# Minibinder design against a Geobacteraceae carboxypeptidase regulatory-like domain-containing protein

The starting design is a 91-residue helical minibinder set against a carboxypeptidase regulatory-like domain-containing protein from unclassified Geobacteraceae. The target sequence may cover just one domain.

Target: MLVLVCLLAAFSSVASETHLLKAKVTDIEGRPLEGAKLFLYDSPVVRRPADFISSLSNRAGQVQVQLPPGKFWVVARYKVDGKYGPLLPGDRHSGEPFEVDMTGQTVEADFAVADIREIGQKKRAGATEAVRLTGRVLDAEGVPVLNSLVFANRSKDITELPDFVSAWTGNDGRFEVYVASDVTYYVGASRQFPIKFQEGSGRLIEIVCGKIDIAMDINLAVQ

Starting binder: MDEFRKKIYKAIENAKEEIAKLMKKSGLDSEQHLSKIYLALYEILENSDVEDKEDIKEALKEYASYLDDDLYDFIIDNVDKLVELLGEILE

Predicted structure:
């Protein structure tokens, strides 16, 4: 009886062995990202509930998680609405799973999270530092407009693809778009892609971008 | 510099009806779903240095992992047909 109890206690102690994974989560420019999580899987299939989930990354983008020995596939995610679950439009993630071997020593790995629009916009912004335009798409009564996108173009003539477009807005009407610094843009909103913007069909707002991020609201002319 | 962007845009315009048929088979044929897939395909290709159809396939598979589940599943399930439809950007 006593010997069995002692063995069970020792047996439980062995079953709890873990190893540490340390990570830093950043945006694609290397800026630390607070509020992200790591999701860890025992296979490369990551479109299912994770086997382990970390705490939130801190203001320095740092996060860590204890894992049993073995091989894991890791993704990082940042949820725009702060609610964890399936990936939704505008969420940021690290892309293809990163394989780690938890062999007993602390493992360190860094993750850049991005939305695909962010990557394209920064490439189009060129060598100069990109400027972030943010705000909300609102109707005439100040109510956020769901399922719209914001575009920014160097010319008032929106007969072709605009220079930059945002993600689709959610219920809060929020948008984010990166543009080149030191450029004047004509900014508008659309419910469609490809964008069907014709002269007189909506409003363009002239924004003079320097090097500092700009918060703004777009009043979408709808009924 | 904007010539490749115009090729992508035109390829999506030319393929819209076939893409809409594929979306309908997936239960995703609302105007909002179509607008979302068209923008996603544009952004995937714009962010890629594609030179042949295998590059298009790799771009679709790689960048789809950044998208929401519905768009991801659609792209992965239809990757070969999408490569066929979008191949004109290589001309």
């Amino acid at each position: 009886m006593l010997v069995l109890v002692c063995l069970l206690a020792a047996f439980s102690s062995v079953a709890s062995e873990t190893h540490l994974l340390k990570a830093k989560v950043t945006d694609i420019e290397g800026r630390p990202l607070e509020g992200a999580k790591l999701f860890l899987y025992d296979s490369p299939v990551v479109r299912r509930p994770a086997d382990f989930i970390s705490s939130l990354s801190n203001r320095a983008g740092q996060v860590q998680v204890q894992l049993p020995p073995g091989k894991f596939w890791v993704v990082a995610r940042y949820k725009v609405d702060g609610k964890y679950g399936p990936l939704l439009p505008g969420d940021r993630h690290s892309g293809e799973p990163f394989e780690v071997d938890m062999t007993g020593q602390t493992v360190e790995a860094d993750f850049a999270v991005a939305d695909i629009r962010e990557i394209g916009q920064k490439k189009r912004a060129g060598a100069t530092e990109a400027v972030r335009l943010t705000g909300r798409v609102l109707d005439a009564e100040g109510v956020p407009v769901l399922n719209s996108l914001v575009f920014a173009n160097r010319s008032k003539d929106i007969t072709e693809l605009p220079d930059f477009v945002s993600a689709w807005t959610g219920n809060d009407g929020r948008f984010e778009v990166y543009v080149a610094s030191d450029v004047t843009y004509y900014v508008g909103a659309s419910r469609q892609f490809p964008i069907k913007f014709q002269e007189g069909s909506g409003r363009l707002i002239e924004i003079v971008c320097g090097k500092i991020d700009i918060a703004m609201d777009i009043n979408l002319a709808v009924q | 510099m904007d010539e490749f962007r115009k090729k992508i845009y035109k390829a999506i315009e030319n393929a819209k009806e076939e893409i809409a048929k594929l979306m309908k088979k997936s239960g995703l044929d609302s105007e909002q779903h179509l607008s979302k897939i068209y923008l996603a395909l544009y952004e995937i290709l714009e962010n890629s240095d594609v030179e042949d159809k295998e590059d298009i396939k790799e771009a679709l598979k790689e960048y789809a992992s950044y998208l929401d589940d519905d768009l991801y599943d659609f792209i992965i399930d239809n990757v070969d047909k999408l490569v066929e439809l979008l191949g004109e950007i290589l001309e």

All structures and binding outcomes here are computed predictions, not measurements.

Binder helix 2 lies across target L161, W168, F193 and P194, with helix 1 alongside. Helix 3 meets target I116, and helix 4 reaches target R47. Each round mutates the template, meaning the best design so far. Residues belong to the binder unless marked as the target's.

## 1. D69F

D69, in helix 4, forms a salt bridge with target R47. After D69F, the binder is predicted to hold on about as tightly as the template. F69 finds no steady partner, so the bridge appears dispensable. The template is unchanged.

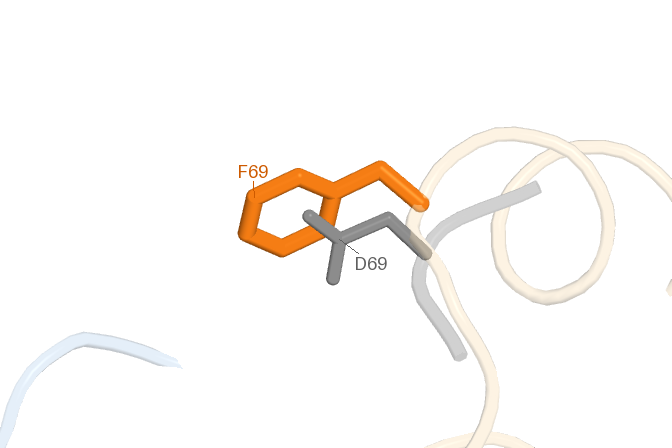
D69F, with the old binder overlaid on the new pose, in the close-up colours of gray for the old side chain, orange for the new and blue for target residues, though none is near enough to draw here. The close-ups each come from a single predicted structure, whose polar contacts are dashed; the text goes by what most predictions agree on, which may be fewer bonds.

## 2. I44V

I44, in helix 2, only grazes target I116. I44V improves predicted binding and becomes the template. V44 makes no lasting target contact, but Y9 gains packing on target E160 and Y63 on target R117, while some other contacts lapse. The smaller side chain may act indirectly by letting the helices settle differently.

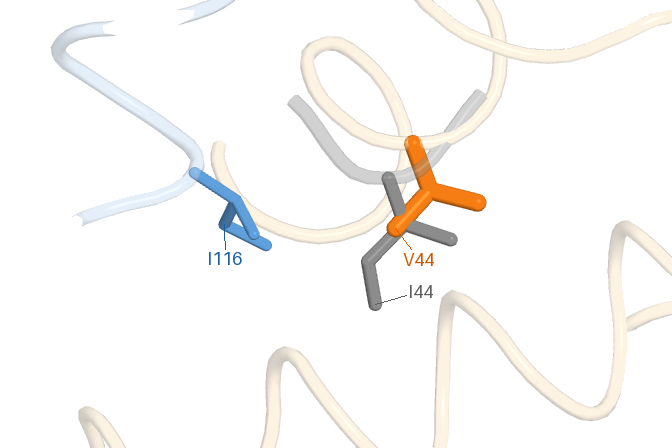
I44V beside target I116.

## 3. L39K

L39, in helix 2, rests on target W168 and F193. Given L39K, modelled binding drops, and the mutation is discarded. K39 keeps both contacts, adds target L149 and hydrogen-bonds to the backbone of target S166, but the binder shifts and helix 3 loses contacts. A charge is probably costly in this largely hydrophobic patch.

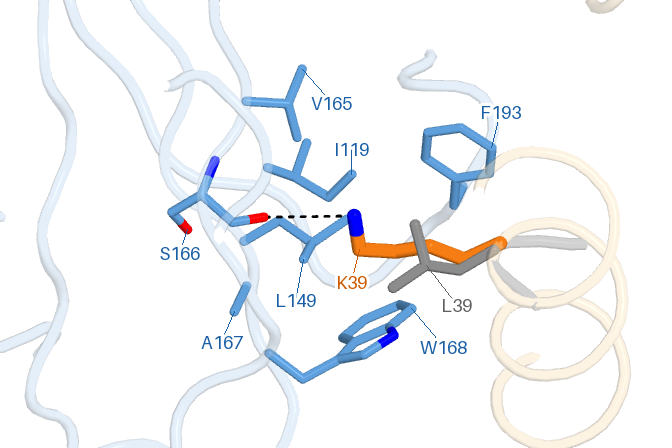
L39K among target L149, S166, W168 and F193, with the old binder overlaid on the new pose.

## 4. R5K

R5, in helix 1, lies against target L161 and hydrogen-bonds to the backbone of target P162, near the like-charged target R124. R5K reduces predicted affinity and is not kept. K5 bonds to the backbone of target P162 and D163 but leaves target L161, suggesting that charge and hydrogen bonds alone are not enough.

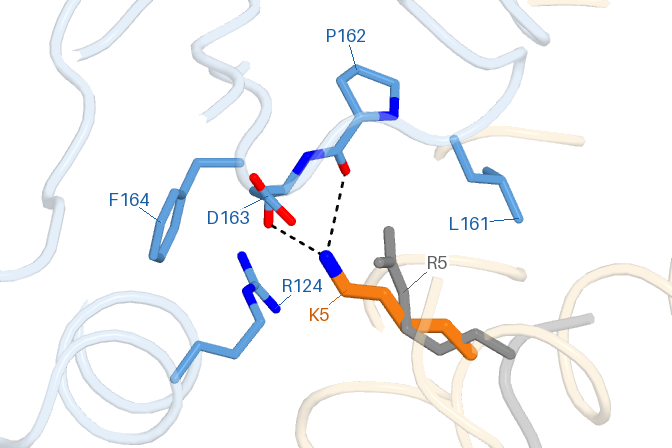
R5K with target R124, L161, P162 and D163.

## 5. D68V

D68, in the loop before helix 4, lightly brushes target R47 and P86. After D68V, the binder is predicted to hold on far more loosely, so the template stays. V68 contacts target L87, but the pose moves and S65 loses its backbone hydrogen bond to that residue. Aspartate may be shaping the loop or capping helix 4.

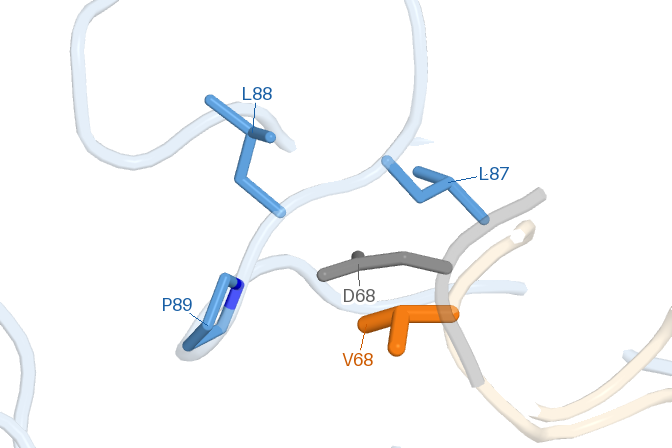
D68V near target L87, L88 and P89, with the old binder overlaid on the new pose.

## 6. R5V

R5V replaces the arginine that touches target L161 and the backbone of target P162. It worsens computed binding and is set aside. V5 keeps the packing but cannot make the hydrogen bond, the reverse of lysine. Arginine probably suits this spot because it does both.

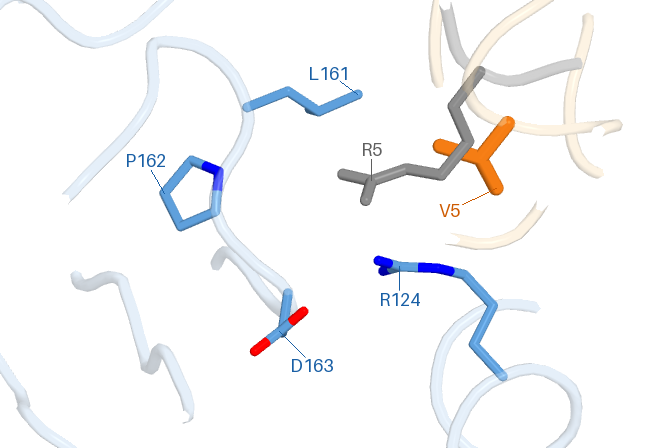
R5V with target R124, L161, P162 and D163.

## 7. E46S

E46, in helix 2, forms a salt bridge with target R124. With E46S, predicted binding stays level, and the template stands. S46 hardly reaches the arginine, while N47 gains contact with target G120. The bridge may be worth little, or its loss may be offset.

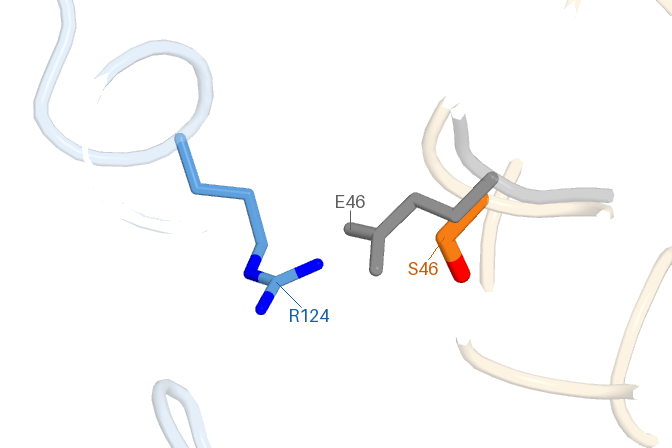
E46S beside target R124.

## 8. L39T

L39T shortens the side chain resting on target W168 and F193. The substitution is neutral for predicted affinity and is not carried forward. T39 retains both contacts, and E43 gains a salt bridge with target R117. A smaller, uncharged residue apparently covers enough of the aromatic surface.

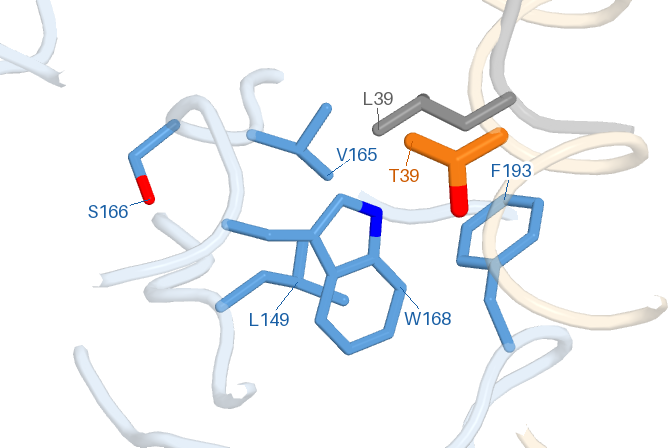
L39T among target L149, V165, S166, W168 and F193.

## 9. K36R

K36, in helix 2, hydrogen-bonds to target N147 and leans on target W168. After K36R, the modelled hold is looser, and lysine stays. R36 makes the same contacts, yet the binder shifts and helix 3 loses hydrogen bonds to target L87 and D115. The bulkier tip may fit only by displacing the binder.

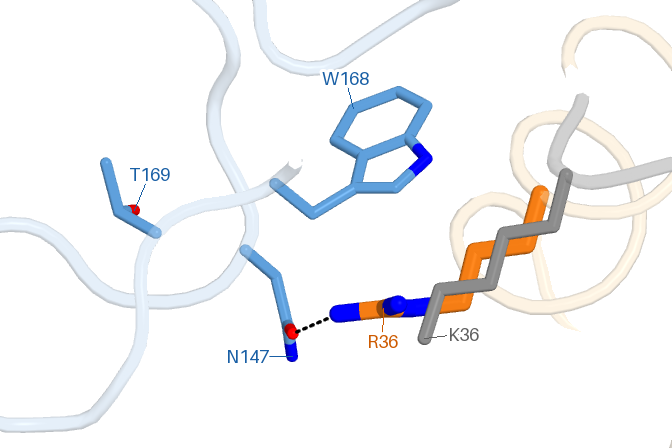
K36R with target N147, W168 and T169.

## 10. E58N

E58, in helix 3, sits near the like-charged target E96. E58N leaves predicted binding about where it is and is not adopted. N58 removes the charge and makes only glancing contact, so any repulsion was probably weak.

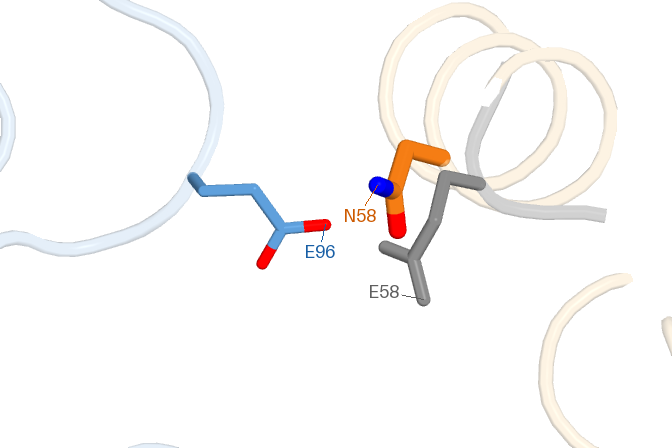
E58N beside target E96.

## 11. L39Q

L39Q puts an amide in place of the leucine against target W168 and F193. Computed binding stays level, and leucine remains. Q39 keeps the packing and hydrogen-bonds to target W168 and the backbone of target S166. Lysine reaches that backbone too, so its charge, more than its length, is the likely problem.

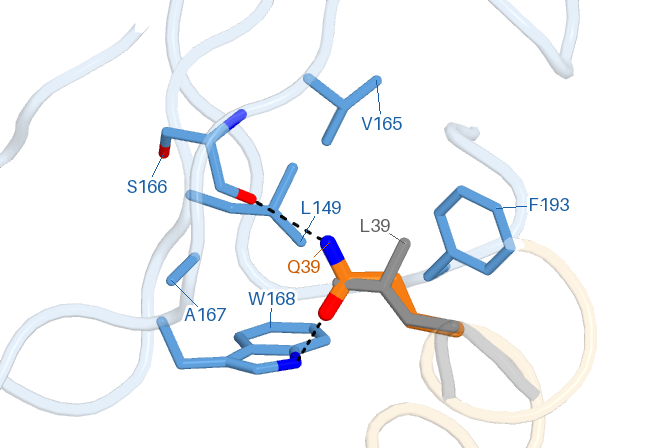
L39Q among target L149, S166, W168 and F193.

## 12. E13M

E13, in helix 1, just skims target P194. E13M is predicted to be neutral for affinity, so the template is unchanged. M13 settles against the proline, but the added nonpolar contact seems to earn little.

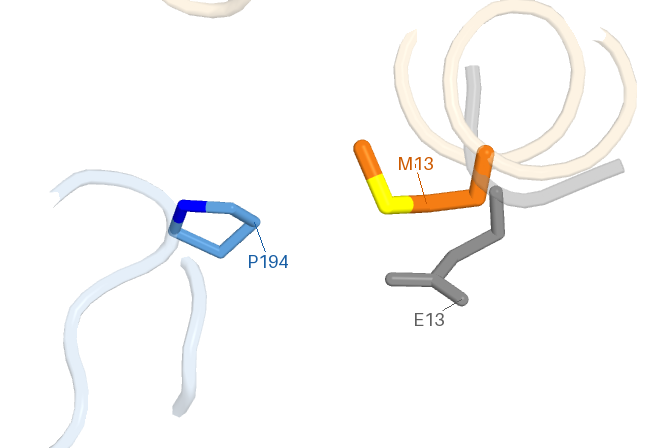
E13M beside target P194.

## 13. D68I

D68I replaces the loop aspartate at the fringe of target R47 and P86. The binder is predicted to hold on more loosely, and the mutation is dropped. I68 lies along target L87, L88 and P89, while E31 loses packing on target Q192 and Y63 on target R117. As with valine, new hydrophobic contact apparently cannot replace aspartate's role in the loop.

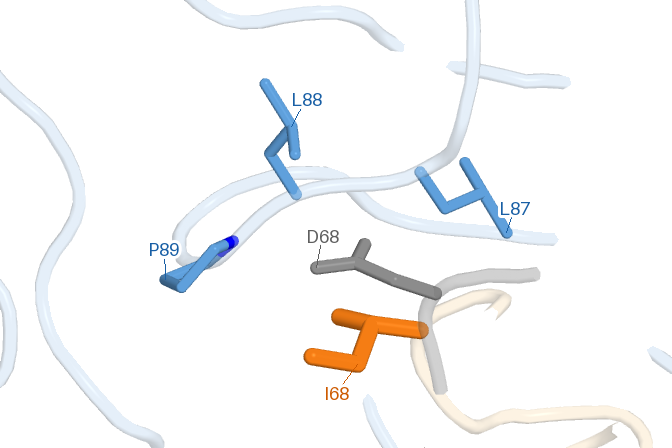
D68I against target L87, L88 and P89, with the old binder overlaid on the new pose.

## 14. M1S

M1, at the binder's N-terminus, touches target L161. M1S worsens modelled binding and is not kept. S1 has no stable contact, and the hydrogen bonds from helix 3 to target L87 and D115 disappear. Methionine may help cover the leucine and steady the pose.

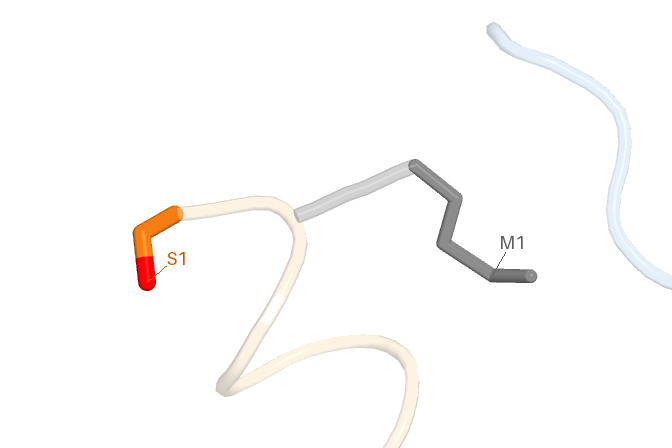
M1S, with the old binder overlaid on the new pose and no target residue near enough to draw.

## 15. K16Q

K16, in helix 1, makes marginal contact with target P194. Given K16Q, predicted binding rises, and this becomes the template. Q16 packs against the proline, K6 gains a salt bridge with target E160, and R5 regains its starting hydrogen bond to the backbone of target D163. The shorter, neutral side chain may let helix 1 seat better.

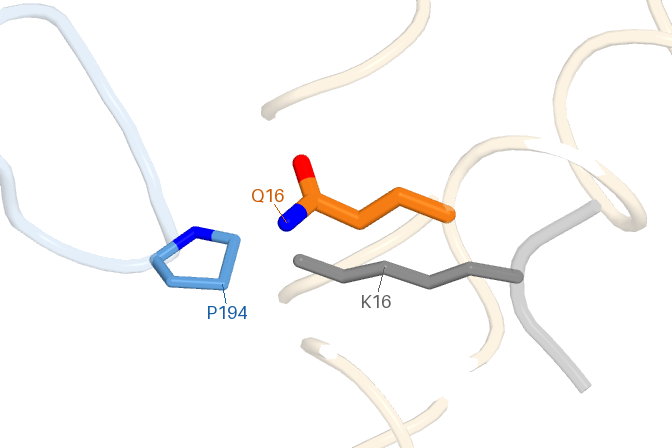
K16Q beside target P194.

## 16. E13W

In the current template, E13 rests against target P194. E13W sharply reduces predicted affinity and is rejected. W13 contacts target P194 and K196, but the pose changes, R5 loses its bonds to the target backbone, and K6 loses packing on target E160. Since methionine was tolerated in the earlier template, the rigid, bulky ring probably levers helix 1 out of place.

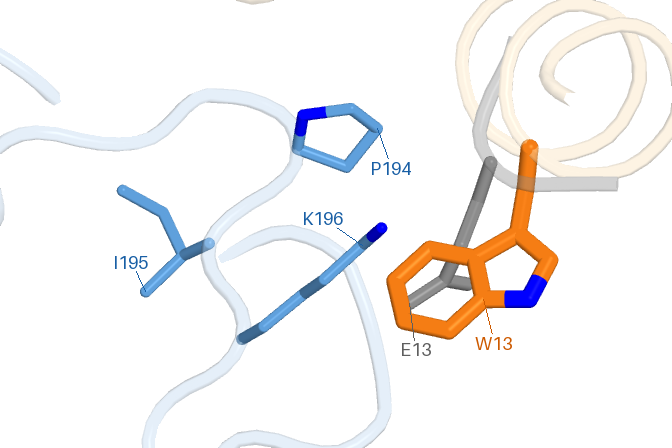
E13W with target P194, I195 and K196, with the old binder overlaid on the new pose.

## The best design and what the target wants

The best design carries I44V and K16Q. It is predicted to bind far better than the start, with a confidently modelled interface.

Final binder: MDEFRKKIYKAIENAQEEIAKLMKKSGLDSEQHLSKIYLALYEVLENSDVEDKEDIKEALKEYASYLDDDLYDFIIDNVDKLVELLGEILE

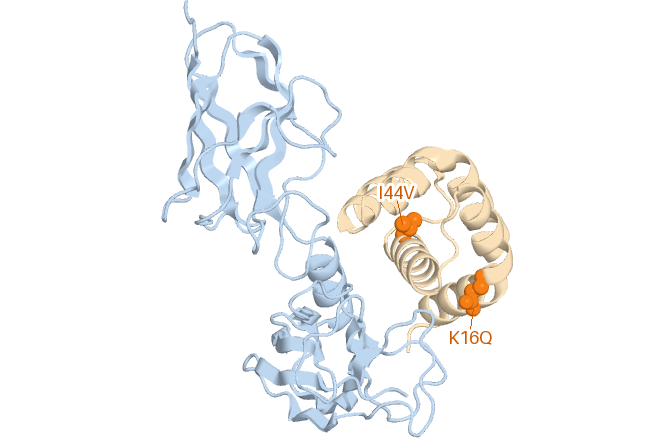
The final complex, with the target pale blue, the binder pale orange and the side chains changed from the start as orange spheres.

The modelled interface centres on target L161, W168, F193 and P194, covered by binder Y9, Y38, L39 and Y42, while Y63 and Y66 meet target I116. The tyrosines are never mutated, so their importance is inferred from contacts alone.

The predictions favor arginine at position 5 for both packing and hydrogen bonding, methionine over serine at 1, glutamine over lysine at 16, and lysine over arginine at 36. Position 39 suits an uncharged side chain, whether leucine, threonine or glutamine. Away from the main contacts, they favor valine at 44 and aspartate at 68. The salt bridges from E46 and D69 each appear optional, as does the charge at 58.

They weigh against lysine at 39, tryptophan at 13 and branched hydrophobic residues at 68. Each adds local contacts while costing others elsewhere, so a mutation is best judged by how the whole binder sits.